The target was a CopG family transcriptional regulator.

Target sequence: MNRKIGIVGIIVAERNKNAPLVNQILSEHAEIILARMGIPQKETDTGFISLFVEGNTDRIGSLTGKLGMIKGVTVKSLLISEKEKK

Starting nanobody, numbered sequentially along the chain: QVQLVETGGGLVQTGGSLRLSCKASGRTSSILIMGWFRQAPGKERDFVAKIYVGTGRITYADSVKGRFTISRDNASNMVYLLMNNLKPEDTAVYYCAAVVSRRINPYVELIRKYWGQGTQVTVSS

In silico complex, binder last:
Amino acid sequence: MNRKIGIVGIIVAERNKNAPLVNQILSEHAEIILARMGIPQKETDTGFISLFVEGNTDRIGSLTGKLGMIKGVTVKSLLISEKEKK
Amino acid sequence: QVQLVETGGGLVQTGGSLRLSCKASGRTSSILIMGWFRQAPGKERDFVAKIYVGTGRITYADSVKGRFTISRDNASNMVYLLMNNLKPEDTAVYYCAAVVSRRINPYVELIRKYWGQGTQVTVSS
């Protein structure tokens, strides 16, 4: 009912350490992810991930909330409400 | 492409049991999640159960915990939903679903959902 569509940006510091849990959380939320792009930056051991998402507010909130609880992971989202289509 | 076909629906009395089956075919090696949803007349499609293919982790909707069991046969690409202690409220069309990954290049992955045709489950009082 309360469906959102948008973009989630994720910066993963200490990528070698944090990437396994980040990837696990992304896999657990695959049903709301339409597309994923990931680029490593080796010089700083940092990963950059962008997602296109579409799903209910609770599921998107679960994704961003769980990612945000990881020390060294920054998450920002840009979401709009998806109107019902006929 | 992934095709999903459900079987096992039918009419059953309250307290009875049914087992739904879903056969996945096509590019099944890229399936990330398989699961079951249901839709009662006049209602939105509701989550029932899912299984993560890689880890085997399972999640259930609260309304079916303890009564329904999802399982998967890796060799045959089958997923099952064993429904015990059925209630009239469980009456719905049950849909098998798959979440599938398609990696375009080393940096970009697309994720797509596929649905079966649905199978009717009717629980009489």
């Amino acid at each position: 009912m309360n469906r959102k569509i948008g973009i989630v940006g994720i910066i993963v510091a200490e990528r070698n350490k944090n990437a396994p849990l980040v990837n696990q959380i992304l896999s657990e939320h695959a049903e709301i992810i339409l597309a994923r792009m990931g680029i490593p930056q080796k010089e700083t051991d940092t990963g950059f991930i962008s997602l296109f998402v579409e799903g209910n507010t609770d599921r998107i909130g679960s994704l961003t909330g769980k990612l945000g609880m990881i020390k060294g992971v920054t998450v920002k989202s840009l979401l709009i409400s998806e109107k019902e289509k006929k | 492409q992934v095709q999903l076909v459900e079987t096992g629906g039918g009419l059953v009395q309250t307290g009875g049991s049914l087992r739904l089956s879903c056969k996945a075919s096509g590019r099944t090696s890229s399936i990330l999640i398989m699961g079951w949803f249901r839709q009662a007349p006049g209602k939105e499609r509701d989550f029932v159960a899912k299984i993560y293919v890689g880890t085997g982790r399972i999640t259930y909707a609260d309304s079916v915990k303890g009564r329904f069991t999802i399982s998967r046969d890796n060799a045959s690409n089958m997923v099952y939903l064993l429904m015990n202690n059925l209630k009239p409220e469980d009456t719905a069309v049950y849909y098998c679903a798959a979440v599938v990954s398609r990696r375009i290049n080393p940096y970009v992955e697309l994720i797509r959902k596929y649905w079966g045709q649905g199978t009717q489950v009717t629980v009489s009082s």

All structures and effects on binding described here came from computational prediction, not from measurement.

## Trial 1: I33T, Y52T, Y107F

In CDR1, I33 grazed target A30 and E31. In CDR2, Y52 lay against target E28 and hydrogen-bonded to its backbone, while Y107 in CDR3 paired backbones with target G38. Mutating all three was predicted to diminish binding. No reliable complex emerged, so the cause was unclear, and the starting design remained the incumbent.

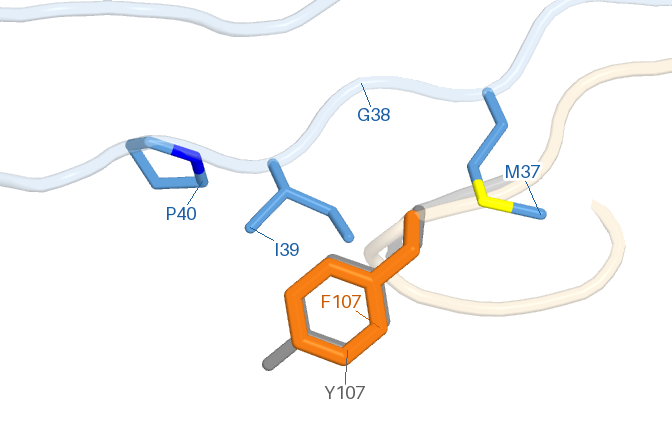
Y107F near target M37, G38, I39 and P40, with the old side chain gray, the new one orange and target residues blue. Throughout, dashed lines are the polar contacts of just the one model drawn; a bond that most other predictions lack is treated as absent in the text.

## Trial 2: V99N, Y107D, E109M

V99 in CDR3 rested on target A30 and E31, while Y107 and E109 formed backbone hydrogen bonds with target G38 and R36. The combination was computed to be unfavorable and was dropped. Its placement was uncertain, though a polar asparagine may have been a poor substitute for valine beside the target's alanine.

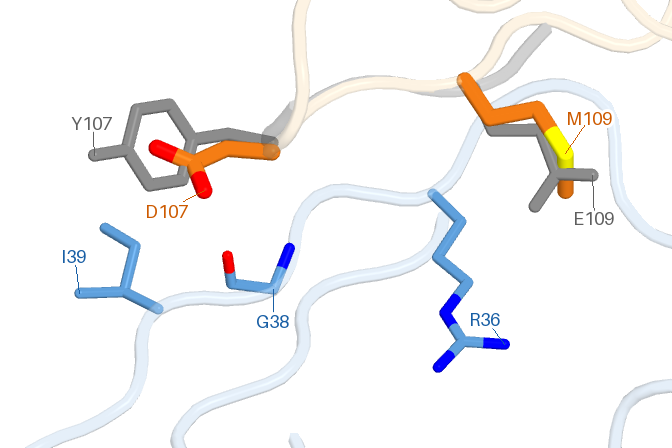
Y107D and E109M beside target R36, G38 and I39.

## Trial 3: V108R, E109D, L110I

These CDR3 residues ran along a target strand, with V108 against M37, E109 backbone-bonded to R36 and L110 against A35. Predicted binding diminished sharply, and the incumbent stayed. The variant could not be placed reliably. Arginine brought charge to a hydrophobic contact and aspartate tends to disfavor strands, so either could have contributed.

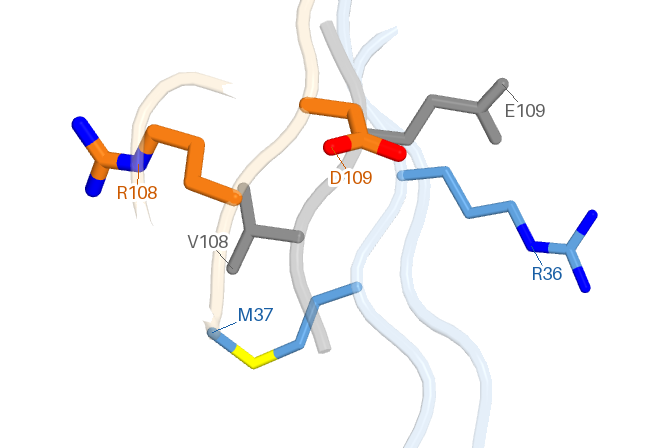
E109D and V108R, overlaid on the earlier design's pose, with target R36 and M37.

## Trial 4: R57Y, L110V

R57 in CDR2 only brushed target E28, and L110 contacted target A35. This pair was computed to be strongly unfavorable and was discarded. No dependable pose was available to explain it, though both rejected replacements for L110 branched closer to the backbone than leucine does.

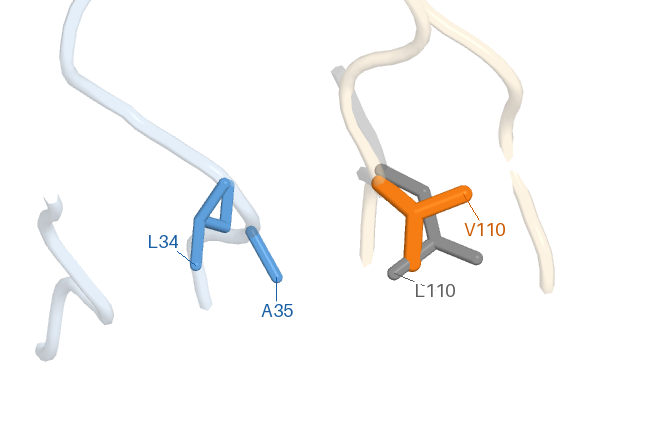
L110V next to target L34 and A35.

## Trial 5: Y107W, E109Q, I111R

Y107 and E109 paired with the backbone of target G38 and R36. I111 did the same with target L34, and its side chain sat on target A30 and I33. The mutations were predicted to diminish binding greatly and were not kept. The pose was unresolved, but forcing arginine onto that nonpolar patch was a plausible cause.

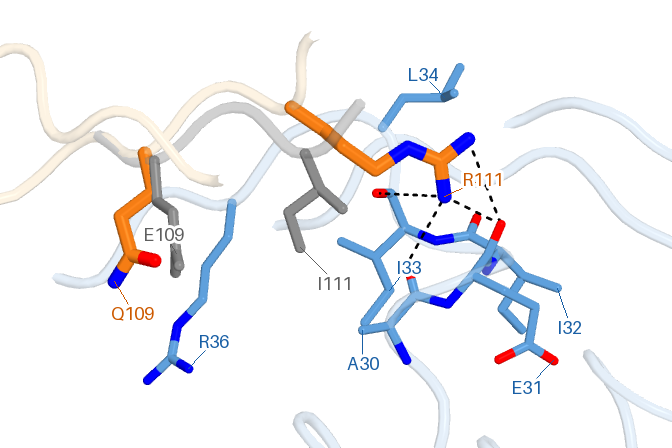
I111R and E109Q with target A30, E31, I32, I33, L34 and R36.

## Trial 6: Y52F, T55S, E109Q

Y52 both touched and hydrogen-bonded to target E28, T55 in CDR2 had no persistent contact, and E109 was backbone-bonded to target R36. Together the mutations were predicted to boost binding, giving a new incumbent.

F52 stayed against E28 without the hydrogen bond, Q109 kept the backbone pairing, and S55 made no lasting contact. Binder I33 now packed against target E31, and I111 against target L34. The tyrosine hydroxyl thus seemed dispensable, and closer packing may have explained the gain, though no single mutation could be credited.

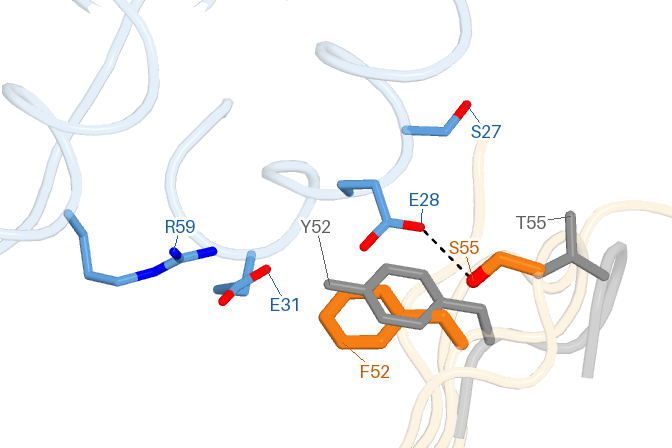
Y52F and T55S near target S27, E28, E31 and R59.

## Trial 7: Y107K, Q109Y

Both original residues held the target strand through their backbones, Y107 at G38 and Q109 at R36. Replacing them was computed to be highly unfavorable, so the incumbent stood. No trustworthy pose resulted. Side chains can influence whether a loop holds the shape needed for backbone pairing, which may have mattered here.

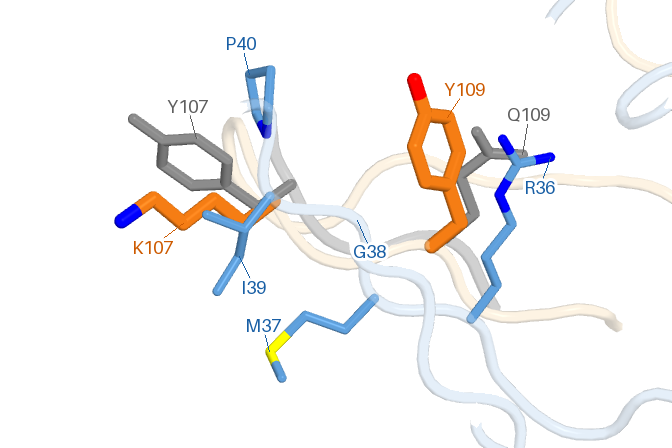
Y107K and Q109Y along target R36, M37, G38, I39 and P40.

## Trial 8: L32N, I58L, V99I

L32 in CDR1 and V99 both leaned on target A30, whereas I58 in CDR2 had no regular target contact. A large loss of binding was predicted, and the set was rejected. With no credible complex to inspect, the loss could not be traced to any one mutation.

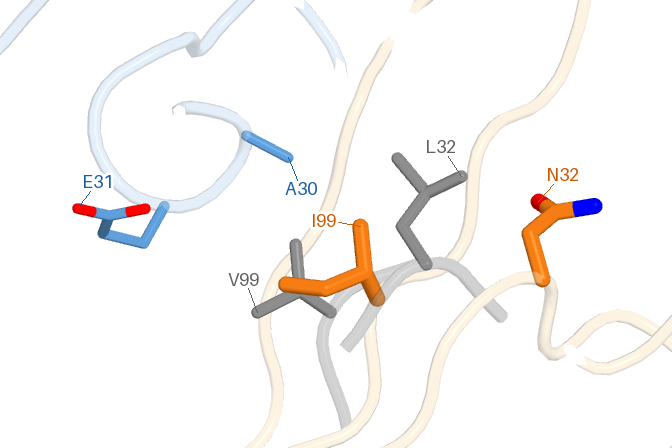
V99I and L32N beside target A30 and E31.

## Trial 9: G54I, V99I

G54 in CDR2 made no stable contact, and V99 touched target A30. The pair was computed to be favorable and joined the incumbent.

I54 just reached target S27, and I99 covered both A30 and E31 on the target, although binder K113 lost its contacts with E31. The larger hydrophobic side chains probably filled space along the target helix. V99I was evidently tolerable, at least without its partners from trial 8.

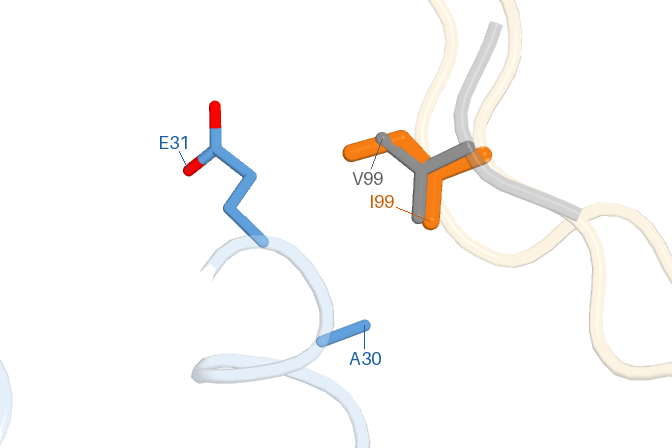
V99I against target A30 and E31.

## Trial 10: L32N, M34S

L32 now only skimmed target A30, and its CDR1 neighbor M34 had no consistent target contact. These mutations were predicted to diminish binding severely and were set aside. The pose was uncertain. Position 34 commonly points into a nanobody's core, so serine might have weakened the support beneath the loop.

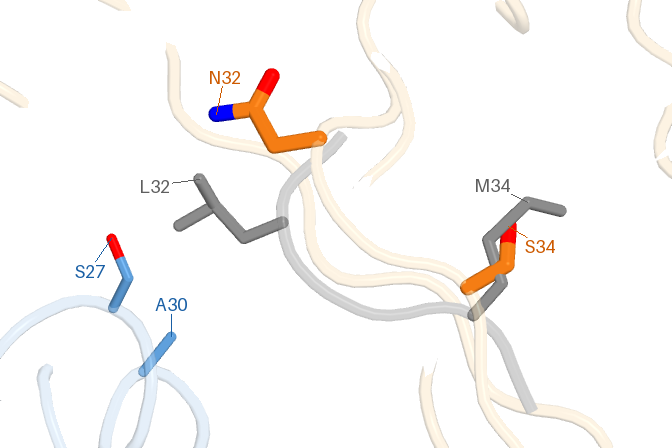
L32N and M34S near target S27 and A30.

## Trial 11: S55Y, I111M

S55 lightly touched target E28. I111 nestled against target A30, I33 and L34 and paired backbones with L34. The result was computed to be unfavorable, leaving the incumbent in place.

Y55 reached target Q24, and K113 regained target E31. M111 kept its other contacts but lost A30, and binder I33 came away from E31. Flexible methionine may have filled the patch less snugly than isoleucine.

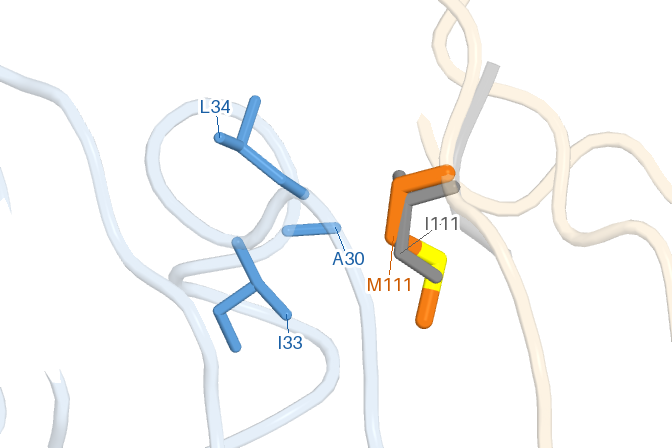
I111M with target A30, I33 and L34.

## Trial 12: S55T, V108P

S55 sat at the edge of target E28, and V108 rested against target M37. Binding was predicted to diminish steeply, and neither mutation was retained. No convincing pose was found, but proline restricts the backbone and could have distorted the segment paired with the target strand.

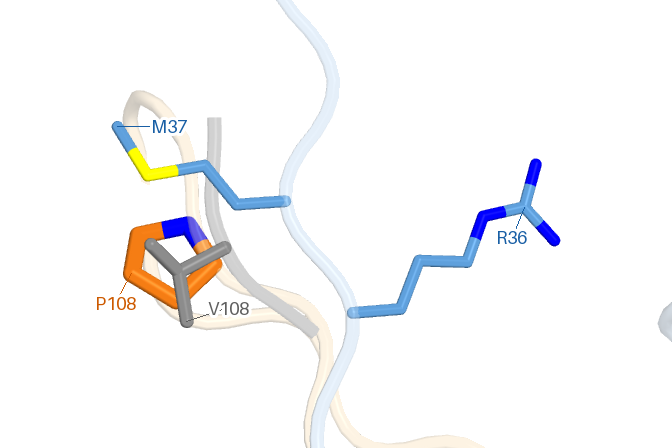
V108P beside target R36 and M37.

## Trial 13: I33F, F52L

Binder I33 lay against target E31, and F52 against target E28. This combination was computed to be very unfavorable and was abandoned.

F33 shifted to target A30, while L52 touched target S27 and E28. Binder K50 and R57 picked up contacts with E28, and K113 with E31. These additions did not explain the loss, though the reshaped side chains may have fitted the helix less well.

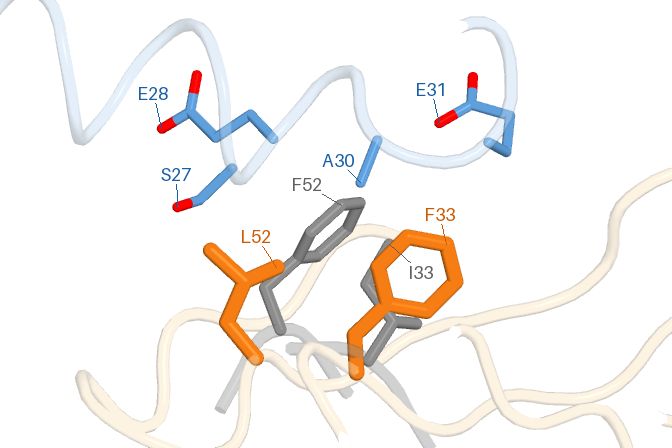
I33F and F52L with target S27, E28, A30 and E31.

## Trial 14: F52N, Q109W

F52 covered target E28, and Q109 paired backbones with target R36. The mutations were predicted to diminish binding substantially, so the incumbent held.

N52 hydrogen-bonded to target S27 but left E28, while W109 kept the pairing and packed against R36. Binder I33 lost target E31, and I111 lost target A30. Every variant lacking an aromatic ring at position 52 had fared poorly, suggesting that the ring helped seat the helix, although it was never changed alone.

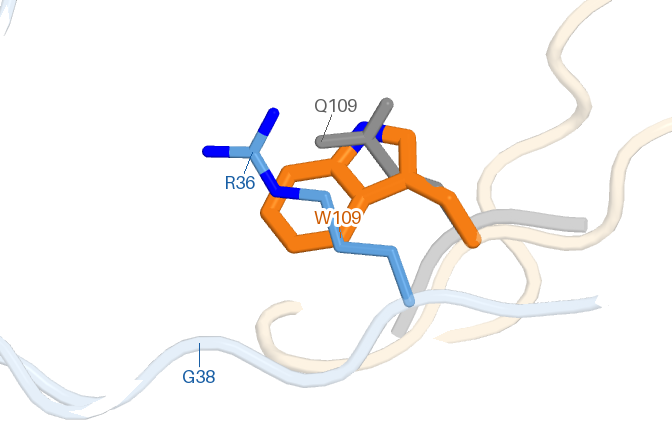
Q109W near target R36 and G38.

## Trial 15: T28G, L32N, R103Y

L32 made only glancing contact with target A30. Neither T28 in CDR1 nor R103 in CDR3 engaged the target steadily. This set was predicted to boost binding greatly and became the incumbent.

N32 hydrogen-bonded to target S27 and packed against S27 and A30. I54 settled onto target Q24 and S27, S55 hydrogen-bonded to target E28, and K50 no longer sat near the like-charged target R59. G28 and Y103 stayed out of contact. Asparagine seemed well matched to the target serine, but L32N had also appeared in two rejected variants, so its companions probably mattered, perhaps through loop shape.

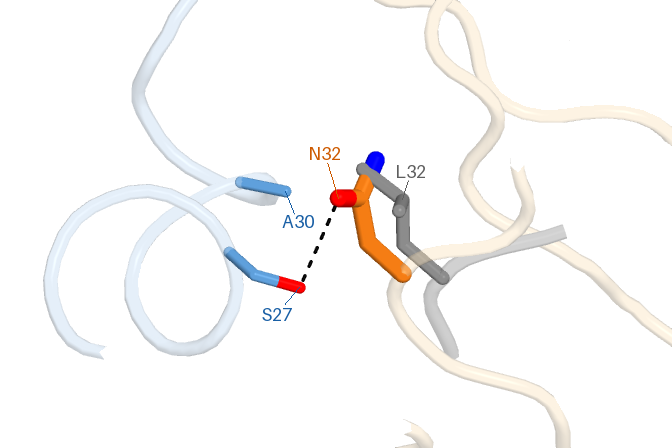
L32N beside target S27 and A30.

## Trial 16: M34S, R112K

M34 had no sustained target contact, while R112 in CDR3 hydrogen-bonded to the backbone of target L34. The pair was computed to be strongly unfavorable and was not adopted. As with the earlier M34S variant, no reliable complex formed, consistent with a structural role for the methionine.

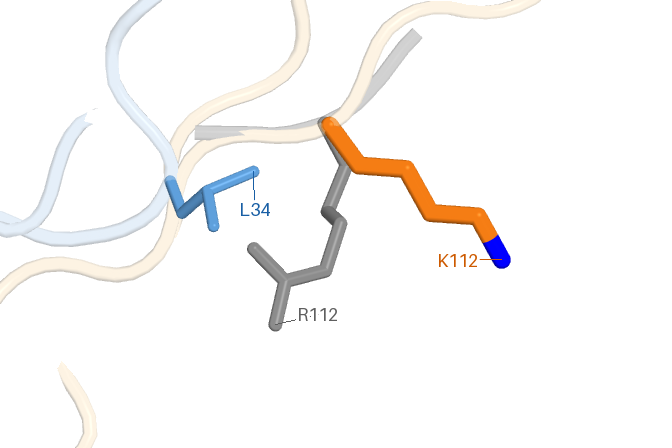
R112K next to target L34.

## Trial 17: S29F, R112K

S29 in CDR1 was not in steady contact, and R112 bonded to the backbone of target L34. Predicted binding was essentially unchanged, and the incumbent was kept.

Neither new residue held a target contact, and binder I33 lost target E31. In possible compensation, S55 touched target Q24 and R57 formed a salt bridge with target E28. Lysine being tolerated here pointed to M34S as the likelier problem in trial 16.

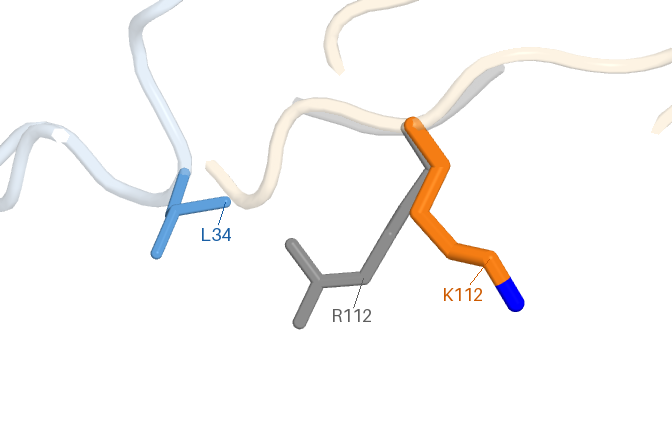
R112K in the S29F variant, with target L34.

## Trial 18: I54G, I99L

I54 rested on target Q24 and S27, and I99 on target A30 and E31. A large drop in binding was predicted, and the variant was rejected.

L99 kept both contacts, but G54 made none. N32 lost its hold on target S27 and Q109 its packing against target R36, although R57 gained a salt bridge with target E28. Removing the side chain at position 54 was the likelier cause, since it had covered the helix where N32 also bound.

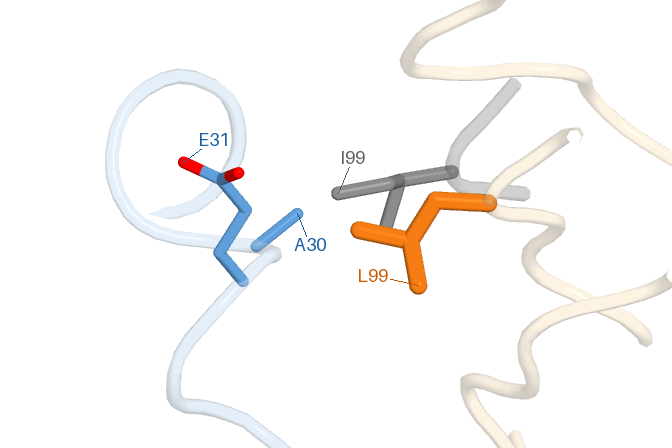
I99L against target A30 and E31.

## What the predictions favored

The best design came from trial 15 and combined the mutations of trials 6, 9 and 15. It had a confidently modelled interface and was predicted to bind far better than the start.

Final sequence: QVQLVETGGGLVQTGGSLRLSCKASGRGSSINIMGWFRQAPGKERDFVAKIFVISGRITYADSVKGRFTISRDNASNMVYLLMNNLKPEDTAVYYCAAIVSRYINPYVQLIRKYWGQGTQVTVSS

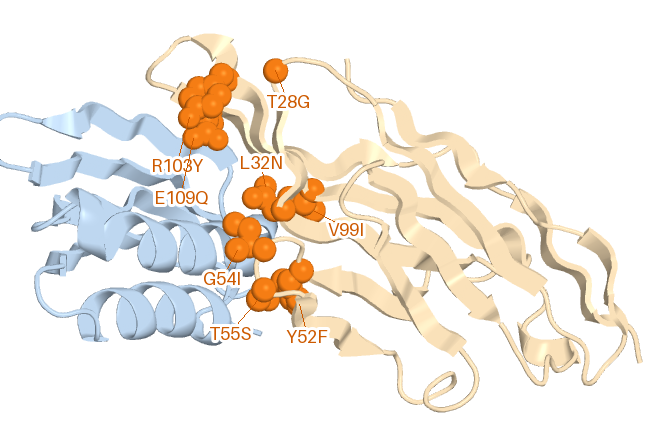
The final complex, with the target pale blue, the binder pale orange and the side chains that differed from the start as orange spheres.

Along the target helix, the predictions favored an aromatic ring at binder position 52 against E28, and isoleucines at binder 54 against Q24 and S27, at 99 against A30 and E31, and at 33 against E31. Polar partners completed this face: N32 for target S27, S55 for target E28, and K50 in a salt bridge with target E31.

Along the target strand, they favored backbone pairing from Y107, Q109 and I111 to target G38, R36 and L34. Branched hydrophobic side chains suited this region, with V108 on target M37 and I111 across target A30, I33, L34 and A35. The hydrogen bond from R112 appeared less essential.

Because mutations always came in groups, the cautions were inferences. The predictions argued against charge at binder 108 or 111, proline in the paired segment, replacing L110 or the ring at 52, and shrinking I54 or M34.